Editing a nanobody against a cyclophilin-like protein

The target is a cyclophilin-like domain-containing protein from Bacteroidota.

Target sequence: MKIRIQQNKVRYRLSKSDVAQLAAEGYLEEKTTFPQGQLTYALQSLPDTDSLSASFENQQITIYIPESFAKTWPDNNVVGTDFHMPLNAGDSLYILVEKDFKCLDNDAEDQSDNYENPNQTC

Starting nanobody, numbered sequentially along the chain: DVQLVESGGGVVQPGGSLRLSCVASGYTGGIAEMGWYRQAPGKEREKVAHIIKNGFESYADSAKGRFTISRDESKNTVYLQMNSLRPEDTAAYYCRASGNKRHDDYWGQGTLVTVSS

Folding the sequences together gives this model.
Amino acid sequence: MKIRIQQNKVRYRLSKSDVAQLAAEGYLEEKTTFPQGQLTYALQSLPDTDSLSASFENQQITIYIPESFAKTWPDNNVVGTDFHMPLNAGDSLYILVEKDFKCLDNDAEDQSDNYENPNQTC
Amino acid sequence: DVQLVESGGGVVQPGGSLRLSCVASGYTGGIAEMGWYRQAPGKEREKVAHIIKNGFESYADSAKGRFTISRDESKNTVYLQMNSLRPEDTAAYYCRASGNKRHDDYWGQGTLVTVSS
Repeated sequence: MKIRIQQNKVRYRLSKSDVAQLAAEGYLEEKTTFPQGQLTYALQSLPDTDSLSASFENQQITIYIPESFAKTWPDNNVVGTDFHMPLNAGDSLYILVEKDFKCLDNDAEDQSDNYENPNQTC
Repeated sequence: DVQLVESGGGVVQPGGSLRLSCVASGYTGGIAEMGWYRQAPGKEREKVAHIIKNGFESYADSAKGRFTISRDESKNTVYLQMNSLRPEDTAAYYCRASGNKRHDDYWGQGTLVTVSS
């Protein structure tokens, strides 16, 4: 599972096995170890929630995702789901959880910083 | 490893109020959300309200504007304030807690709410 944080946006990208683990177990995490501690980012399905939300506590980022979405996601063609989580003072956190698609058109040749696709992902 | 105990049910007149409490005990550090379900006789169990540990609240349409969920994190307690009660709110009310893993799903024994004129 990959994380991207840019400004007030958090994006998770899940491989096929990540999507399957989320559906089967309802939880997955990645850890990065530093000399002083660990940063964890996790994705957790919840049976009672209807939207994405996020928490940050104890050096862990957790995105919460509806179990209804997660259970059927391995078997459907839905790319992902997003939400603008309200914050204080009219601000929001944009949350995006999506499948990690391999691009067939060799954009990786040296174009990692030159992404001009108006339709988002390939 | 988690036990849930509901309290605060009873008999009230239409338009009345009740406050339900759910106390969680045991190994509670893995709980991500807590909430309330209800089941009237002969009906399916339905969600009423829930709260995530990040403070995000959600309500069923039947509860919006009348019920308020809240959490006292220091006491591992979730409350349901029920106002403007109606006869159709008569049900057994169950506390539910969900943890980090799919098998971390806990239910209380229920507390009975009866709204009758």

All structures and binding outcomes here come from computation, and none is measured.

The first mutant is p.Lys53Gly/p.Asn54Ala. Judged against the starting design, our initial baseline, its predicted hold on the target is looser. In the binder's CDR2, Lys53 only grazes the target, while Asn54 hydrogen-bonds to target Ser53 and the backbone of target Ala54. The mutant cannot be placed reliably. Losing the amide may matter, but so may the flexibility glycine adds.

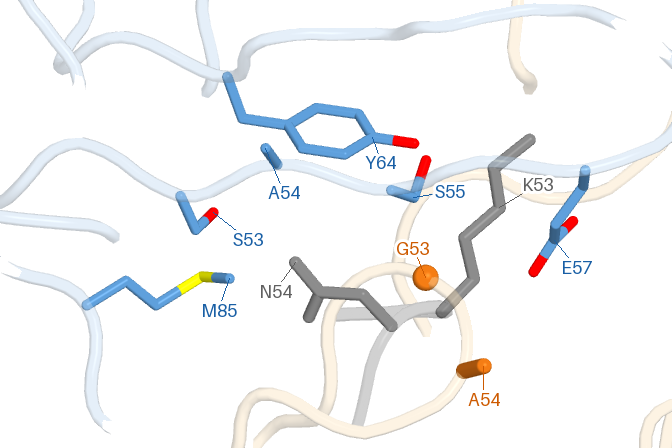
The p.Lys53Gly/p.Asn54Ala edits, with old side chains in gray, new in orange, and target residues including Ser53, Ala54 and Tyr64 in blue. Here and below, any dashes link polar atoms that lie close in one sampled model; some don't hold up in repeat predictions, and the text doesn't count them.

When p.Phe56Ile is introduced into the baseline, predicted binding is essentially unchanged. This CDR2 residue trades a faint contact with target Ser51 for faint ones with target Ser53 and Met85, and binder Asn54 gains packing against target Tyr64. Neither side chain seems to contribute much in this pose, and Phe56 stays.

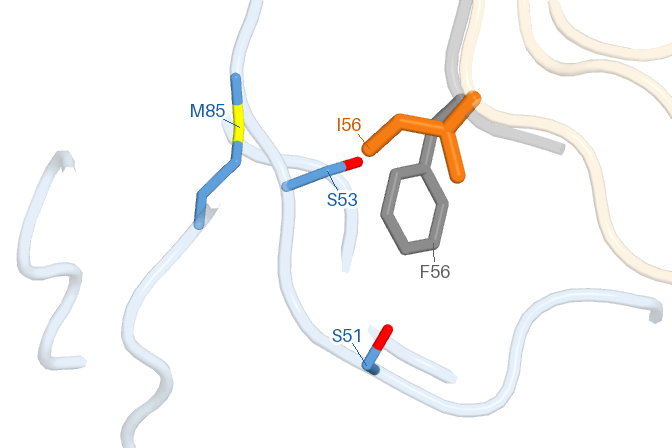
The p.Phe56Ile edit beside target Ser51, Ser53 and Met85.

On a quick pass, p.Glu33Val/p.Ile52Leu seems to hurt predicted binding. Glu33 in CDR1 rests against target Leu46 and Asp48 and hydrogen-bonds to the latter's backbone, while Ile52 in CDR2 meets target Leu46 and Tyr64. No dependable complex emerges for the mutant. Both edits reshape the surface facing Leu46, so either could spoil the fit.

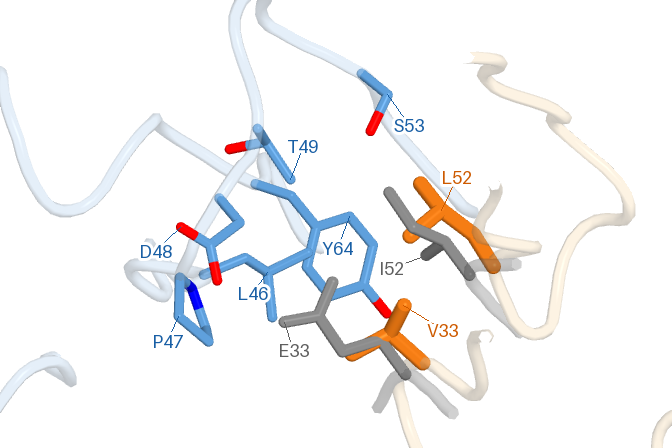
The p.Glu33Val/p.Ile52Leu edits near target Leu46, Asp48 and Tyr64.

Against the baseline, p.Lys53Gly/p.Arg102Thr has a looser modelled hold. Arg102 in CDR3 forms a salt bridge with target Glu67 and hydrogen-bonds to the backbone of target Ala23 and Ala24. Threonine lacks the charge and reach for this. The mutant's pose is uncertain, however, and the effect of removing binder Lys53 cannot be separated out.

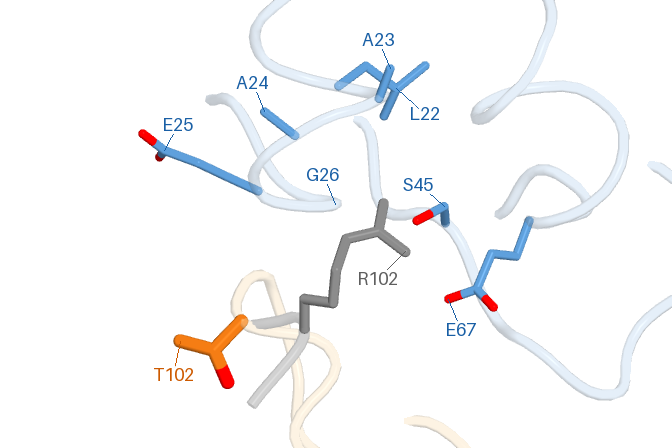
The p.Arg102Thr edit, overlaid on the earlier pose, with target Ala23, Ala24 and Glu67.

Introducing p.His50Arg weakens predicted binding. His50 in CDR2 lies against target Asp48 and hydrogen-bonds to its backbone. Arginine might seem suited to this acidic loop, yet the mutant finds no convincing placement. A likely inference is that the longer side chain does not fit.

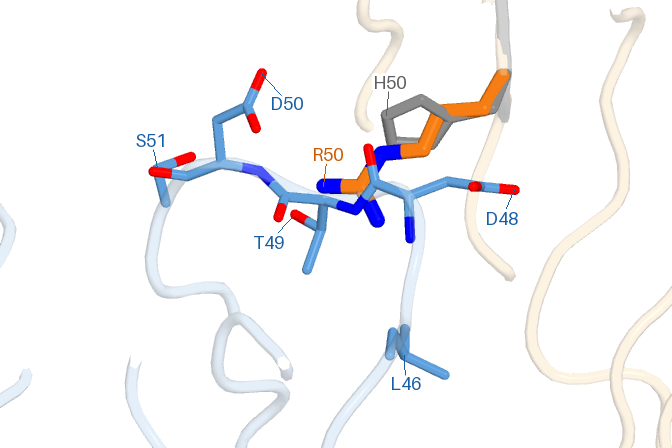
The p.His50Arg edit, overlaid on the earlier pose, with target Asp48, Thr49 and Asp50.

A first look at p.Glu33Thr/p.Lys101Asn suggests that it harms computed binding. Binder Lys101, in CDR3, has no lasting target contact here, so suspicion falls on binder Glu33 and its contacts with target Leu46 and Asp48. With paired edits and no trustworthy pose, that remains a guess.

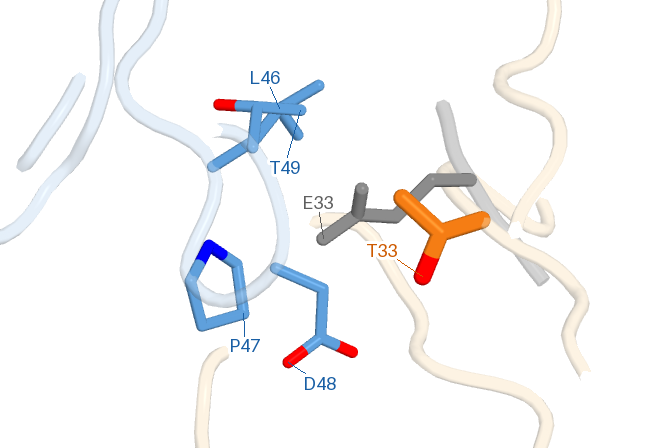
The p.Glu33Thr edit beside target Leu46, Pro47 and Asp48.

Compared with the baseline, p.Asn54Ala/p.Arg102Thr is predicted to hold more loosely. It removes both the CDR2 amide that bonds to target Ser53 and the CDR3 charge that pairs with target Glu67. Losing polar anchors in separate loops may explain why no clear binding mode appears.

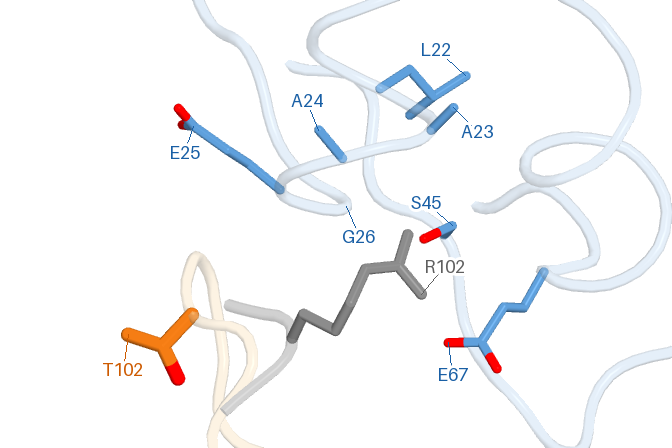
The p.Arg102Thr edit of this mutant, laid onto the earlier pose near target Ala23, Ala24 and Glu67.

When p.Asn54Val is introduced, modelled binding is weakened. The pose becomes unreliable, and this time position 54 is the only change. Valine cannot reproduce the side-chain hydrogen bonds to target Ser53 and Ala54, and its branching may also strain the CDR2 turn.

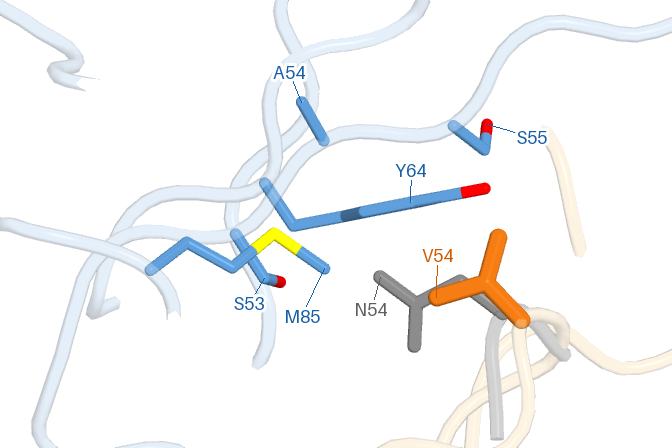
The p.Asn54Val edit beside target Ser53, Ala54 and Ser55.

At a glance, p.Arg96Trp/p.Arg102Trp seems to hurt predicted binding. Arg96 in CDR3 leans on target Pro47 and forms a salt bridge with target Asp48, while binder Arg102 pairs with target Glu67. Bulky, neutral tryptophans can preserve neither ion pair, a plausible reason that the mutant does not settle into a credible pose.

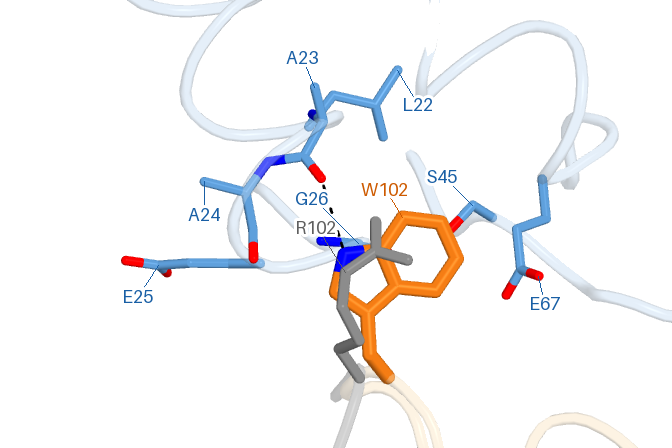
The p.Arg102Trp edit near target Ala23, Ala24 and Glu67.

Judged against the baseline, the expected hold of p.Glu33Lys/p.Ile52Asn is looser. Lysine would relieve the like-charge pairing of binder Glu33 with target Asp48, but asparagine puts a polar group where binder Ile52 covers target Leu46 and Tyr64. The hydrophobic loss may dominate, though there is no secure pose to check.

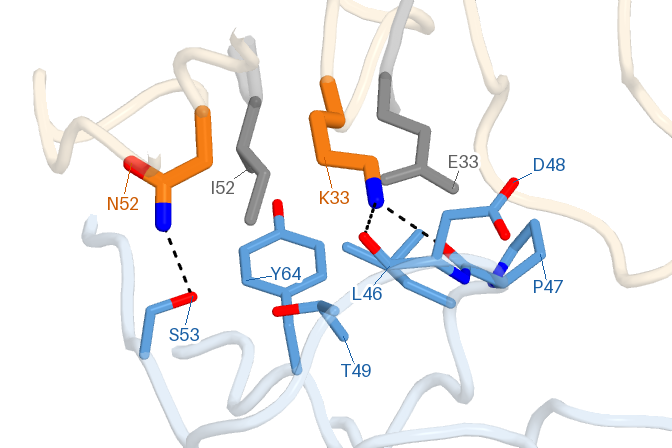
The p.Glu33Lys/p.Ile52Asn edits with target Leu46, Asp48 and Tyr64.

With p.Arg96Trp/p.Asn100Ile introduced, computed binding weakens. Asn100 in CDR3 only brushes target Tyr27 and Gln44, whereas binder Arg96 supplies the salt bridge to target Asp48. The arginine looks like the greater loss, but the edits are not separated and the mutant's placement is doubtful.

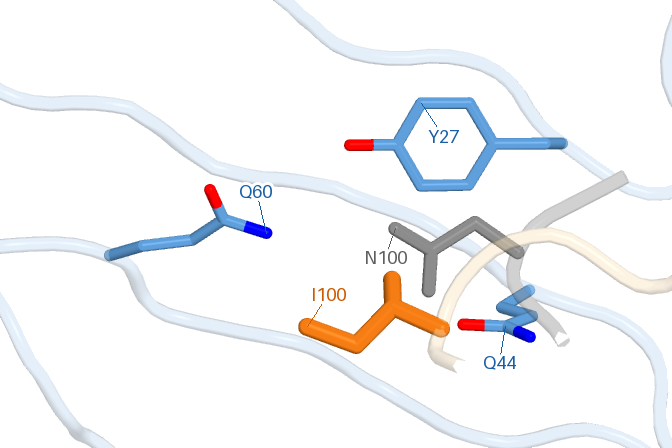
The p.Asn100Ile edit near target Tyr27, Gln44 and Gln60.

A quick reading of p.Ile52Asn/p.Asn100Gln is that it hurts modelled binding. Glutamine merely lengthens a lightly engaged CDR3 amide, while asparagine again removes hydrophobic cover from target Leu46 and Tyr64. The latter is the likelier cause, although the complex is poorly defined. The baseline is still the starting design.

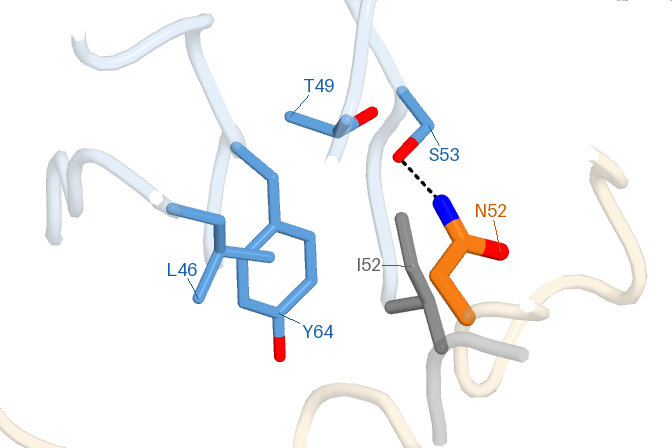
The p.Ile52Asn edit beside target Leu46, Thr49 and Tyr64.

Set against that baseline, p.His103Arg has a firmer predicted hold. His103 in CDR3 makes no steady contact, but arginine forms a salt bridge with target Glu67, hydrogen-bonds to the backbone of target Ala23 and Ala24, and lies along target Glu25 and Gly26, despite the nearby positive charge of target Lys71. These polar partners originally belong to binder Arg102, which suggests that the loop shifts. The edit is carried forward.

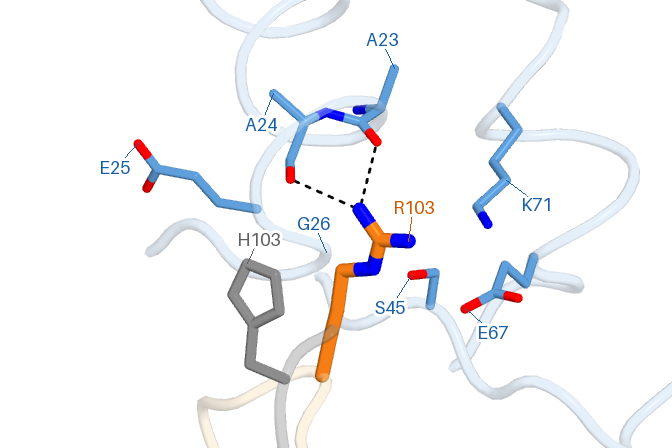
The p.His103Arg edit, with the old binder laid onto the new pose, near target Ala23, Ala24, Glu67 and Lys71.

When p.Lys53Thr/p.Ser58Glu is added, predicted binding improves. In CDR2, Thr53 keeps contact with target Tyr64 but gives up the salt bridge that Lys53 now makes with target Glu57. Binder Ser58 is unengaged, whereas Glu58 hydrogen-bonds to target Thr49, Ser51 and the backbone of Asp50. These bonds may outweigh both the lost bridge and repulsion from Asp50. Binder Phe56 also settles against target Ser51. Both edits join the baseline.

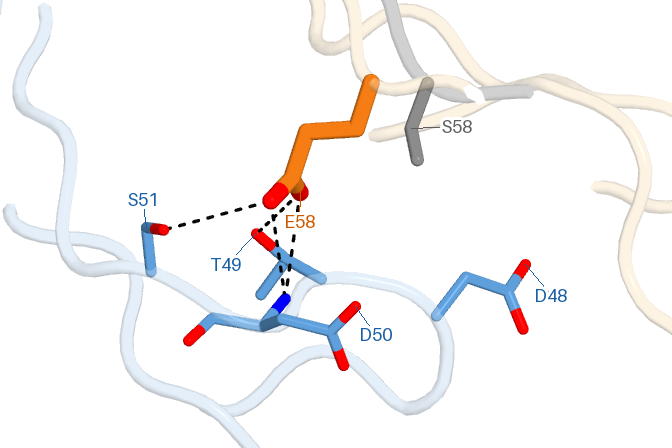
The p.Ser58Glu edit beside target Thr49, Asp50 and Ser51.

On a quick pass, p.Thr53Gly/p.Ser98Ile seems to help predicted binding greatly. Ser98 in CDR3 hardly reaches target Leu46 and Pro47, while isoleucine packs against both, plausibly burying their nonpolar surfaces. Binder Gly53 largely lets go of target Tyr64. Nearby, binder Ile52 gains contact with target Thr49 and binder Phe56 with target Met85, while binder Glu33 and His50 lose contacts with target Asp48. Credit belongs to the pair, and both edits are kept. Glycine at 53, present in earlier weaker mutants, is evidently acceptable in this setting.

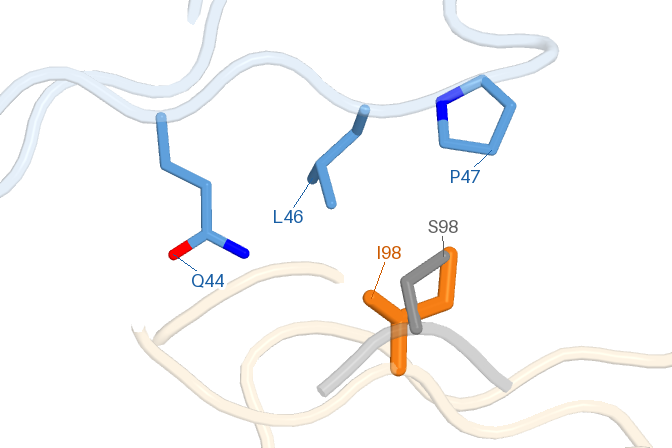
The p.Ser98Ile edit with target Gln44, Leu46 and Pro47.

Judged against this baseline, p.His50Tyr/p.Lys101Arg has a far looser modelled hold. Binder Lys101 by now rests on target Tyr27, pairs with target Glu29 and bonds through its backbone to target Gln44, and arginine keeps all of this. Binder Tyr50 retains histidine's contact with target Thr49 and adds hydrogen bonds to the backbone of target Asp48 and Thr49. Binder Glu58 gains a bond to Thr49 but loses packing against target Asp50. The contacts do not explain so large a drop, and neither edit is kept.

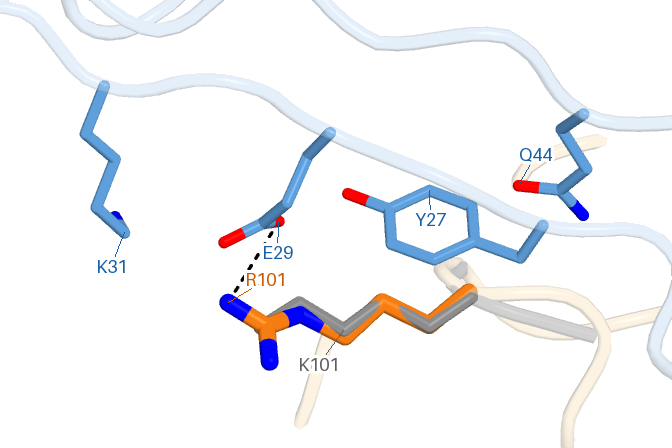
The p.Lys101Arg edit near target Tyr27, Glu29 and Gln44.

Introducing p.Ile52Ala/p.Phe56Tyr weakens predicted binding severely. Binder Ile52 covers target Leu46, Thr49 and Tyr64, and binder Phe56 now nestles among target Ser51, Ser53, Phe83 and Met85. Alanine could leave a cavity and tyrosine's hydroxyl could crowd its site, but the mutant yields no reliable structure to show either. The baseline stands.

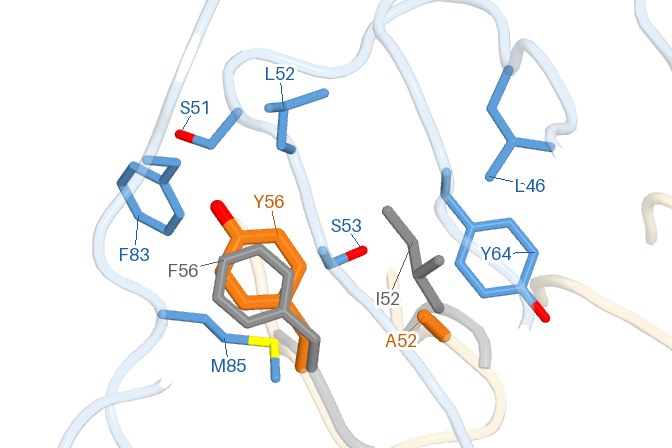
The p.Ile52Ala/p.Phe56Tyr edits, overlaid on the earlier pose, with target Leu46, Tyr64, Phe83 and Met85.

A first look at p.Glu33Leu/p.Asn100Leu suggests that it helps computed binding. Leu33 in CDR1 keeps the contact with target Leu46 without bringing a charge to it. Leu100 in CDR3 packs against target Tyr64, where asparagine only skims target Gln44. Binder Ala32 also reaches Tyr64, and binder Arg103 gains contacts with target Glu25 as Arg102 withdraws from target Gly26 and Gln44. Better hydrophobic matching is a reasonable explanation, and both edits are carried forward.

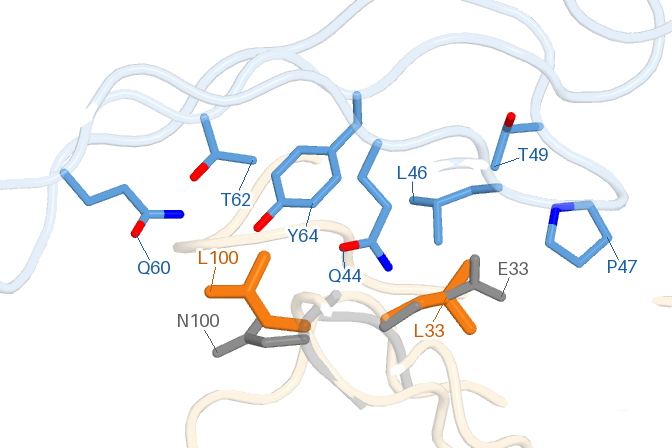
The p.Glu33Leu/p.Asn100Leu edits with target Gln44, Leu46 and Tyr64.

Against the baseline, the predicted hold of p.Asn54His is neither firmer nor looser. Binder Asn54 now touches target Ser55 and hydrogen-bonds to the backbone of target Phe56, while histidine touches and bonds to target Glu57 instead. Binder Tyr37 loses its packing against target Asp48. One polar contact seems to substitute for another, and Asn54 stays.

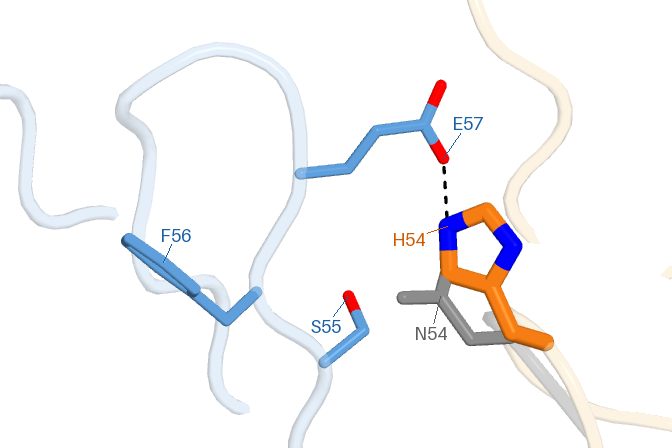
The p.Asn54His edit beside target Ser55, Phe56 and Glu57.

The best design overall carries p.Glu33Leu/p.Lys53Gly/p.Ser58Glu/p.Ser98Ile/p.Asn100Leu/p.His103Arg. It is predicted to bind far better than the start, with a confidently modelled interface.

Final sequence: DVQLVESGGGVVQPGGSLRLSCVASGYTGGIALMGWYRQAPGKEREKVAHIIGNGFEEYADSAKGRFTISRDESKNTVYLQMNSLRPEDTAAYYCRAIGLKRRDDYWGQGTLVTVSS

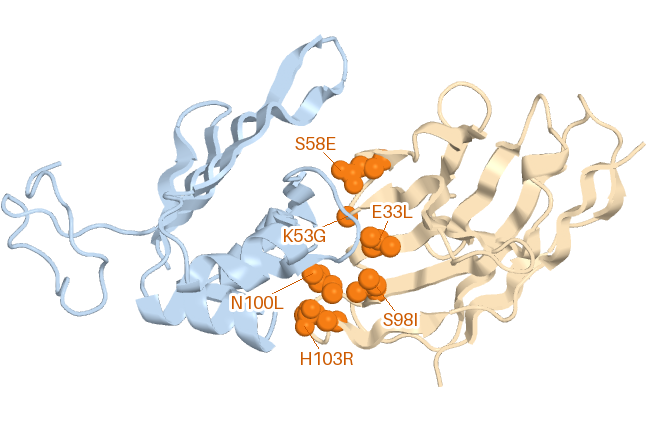
The whole final complex, with the target in pale blue, the binder in pale orange, and side chains that differ from the start as orange spheres.

For this target, the predictions favor a hydrophobic centre surrounded by polar anchors. Aliphatic side chains at binder positions 33, 52, 98 and 100, helped by Ala32, cover target Leu46, Pro47 and Tyr64, while binder Phe56 meets target Phe83 and Met85. The target loop from Asp48 to Ser51 takes salt bridges from binder Lys47 and Arg96 and hydrogen bonds from binder Tyr37 and Glu58. Binder Lys101 and Arg103 supply positive charges for target Glu29 and Glu67, respectively, and binder position 54 suits a hydrogen-bonding residue such as asparagine or histidine.

On the binder, the predictions disfavor arginine at 50 and valine at 54. With less certainty, because the evidence comes from paired edits, they also argue against a small or polar residue at 52, tryptophan at 96, tyrosine at 50 or 56, and removing the arginine that pairs with target Glu67.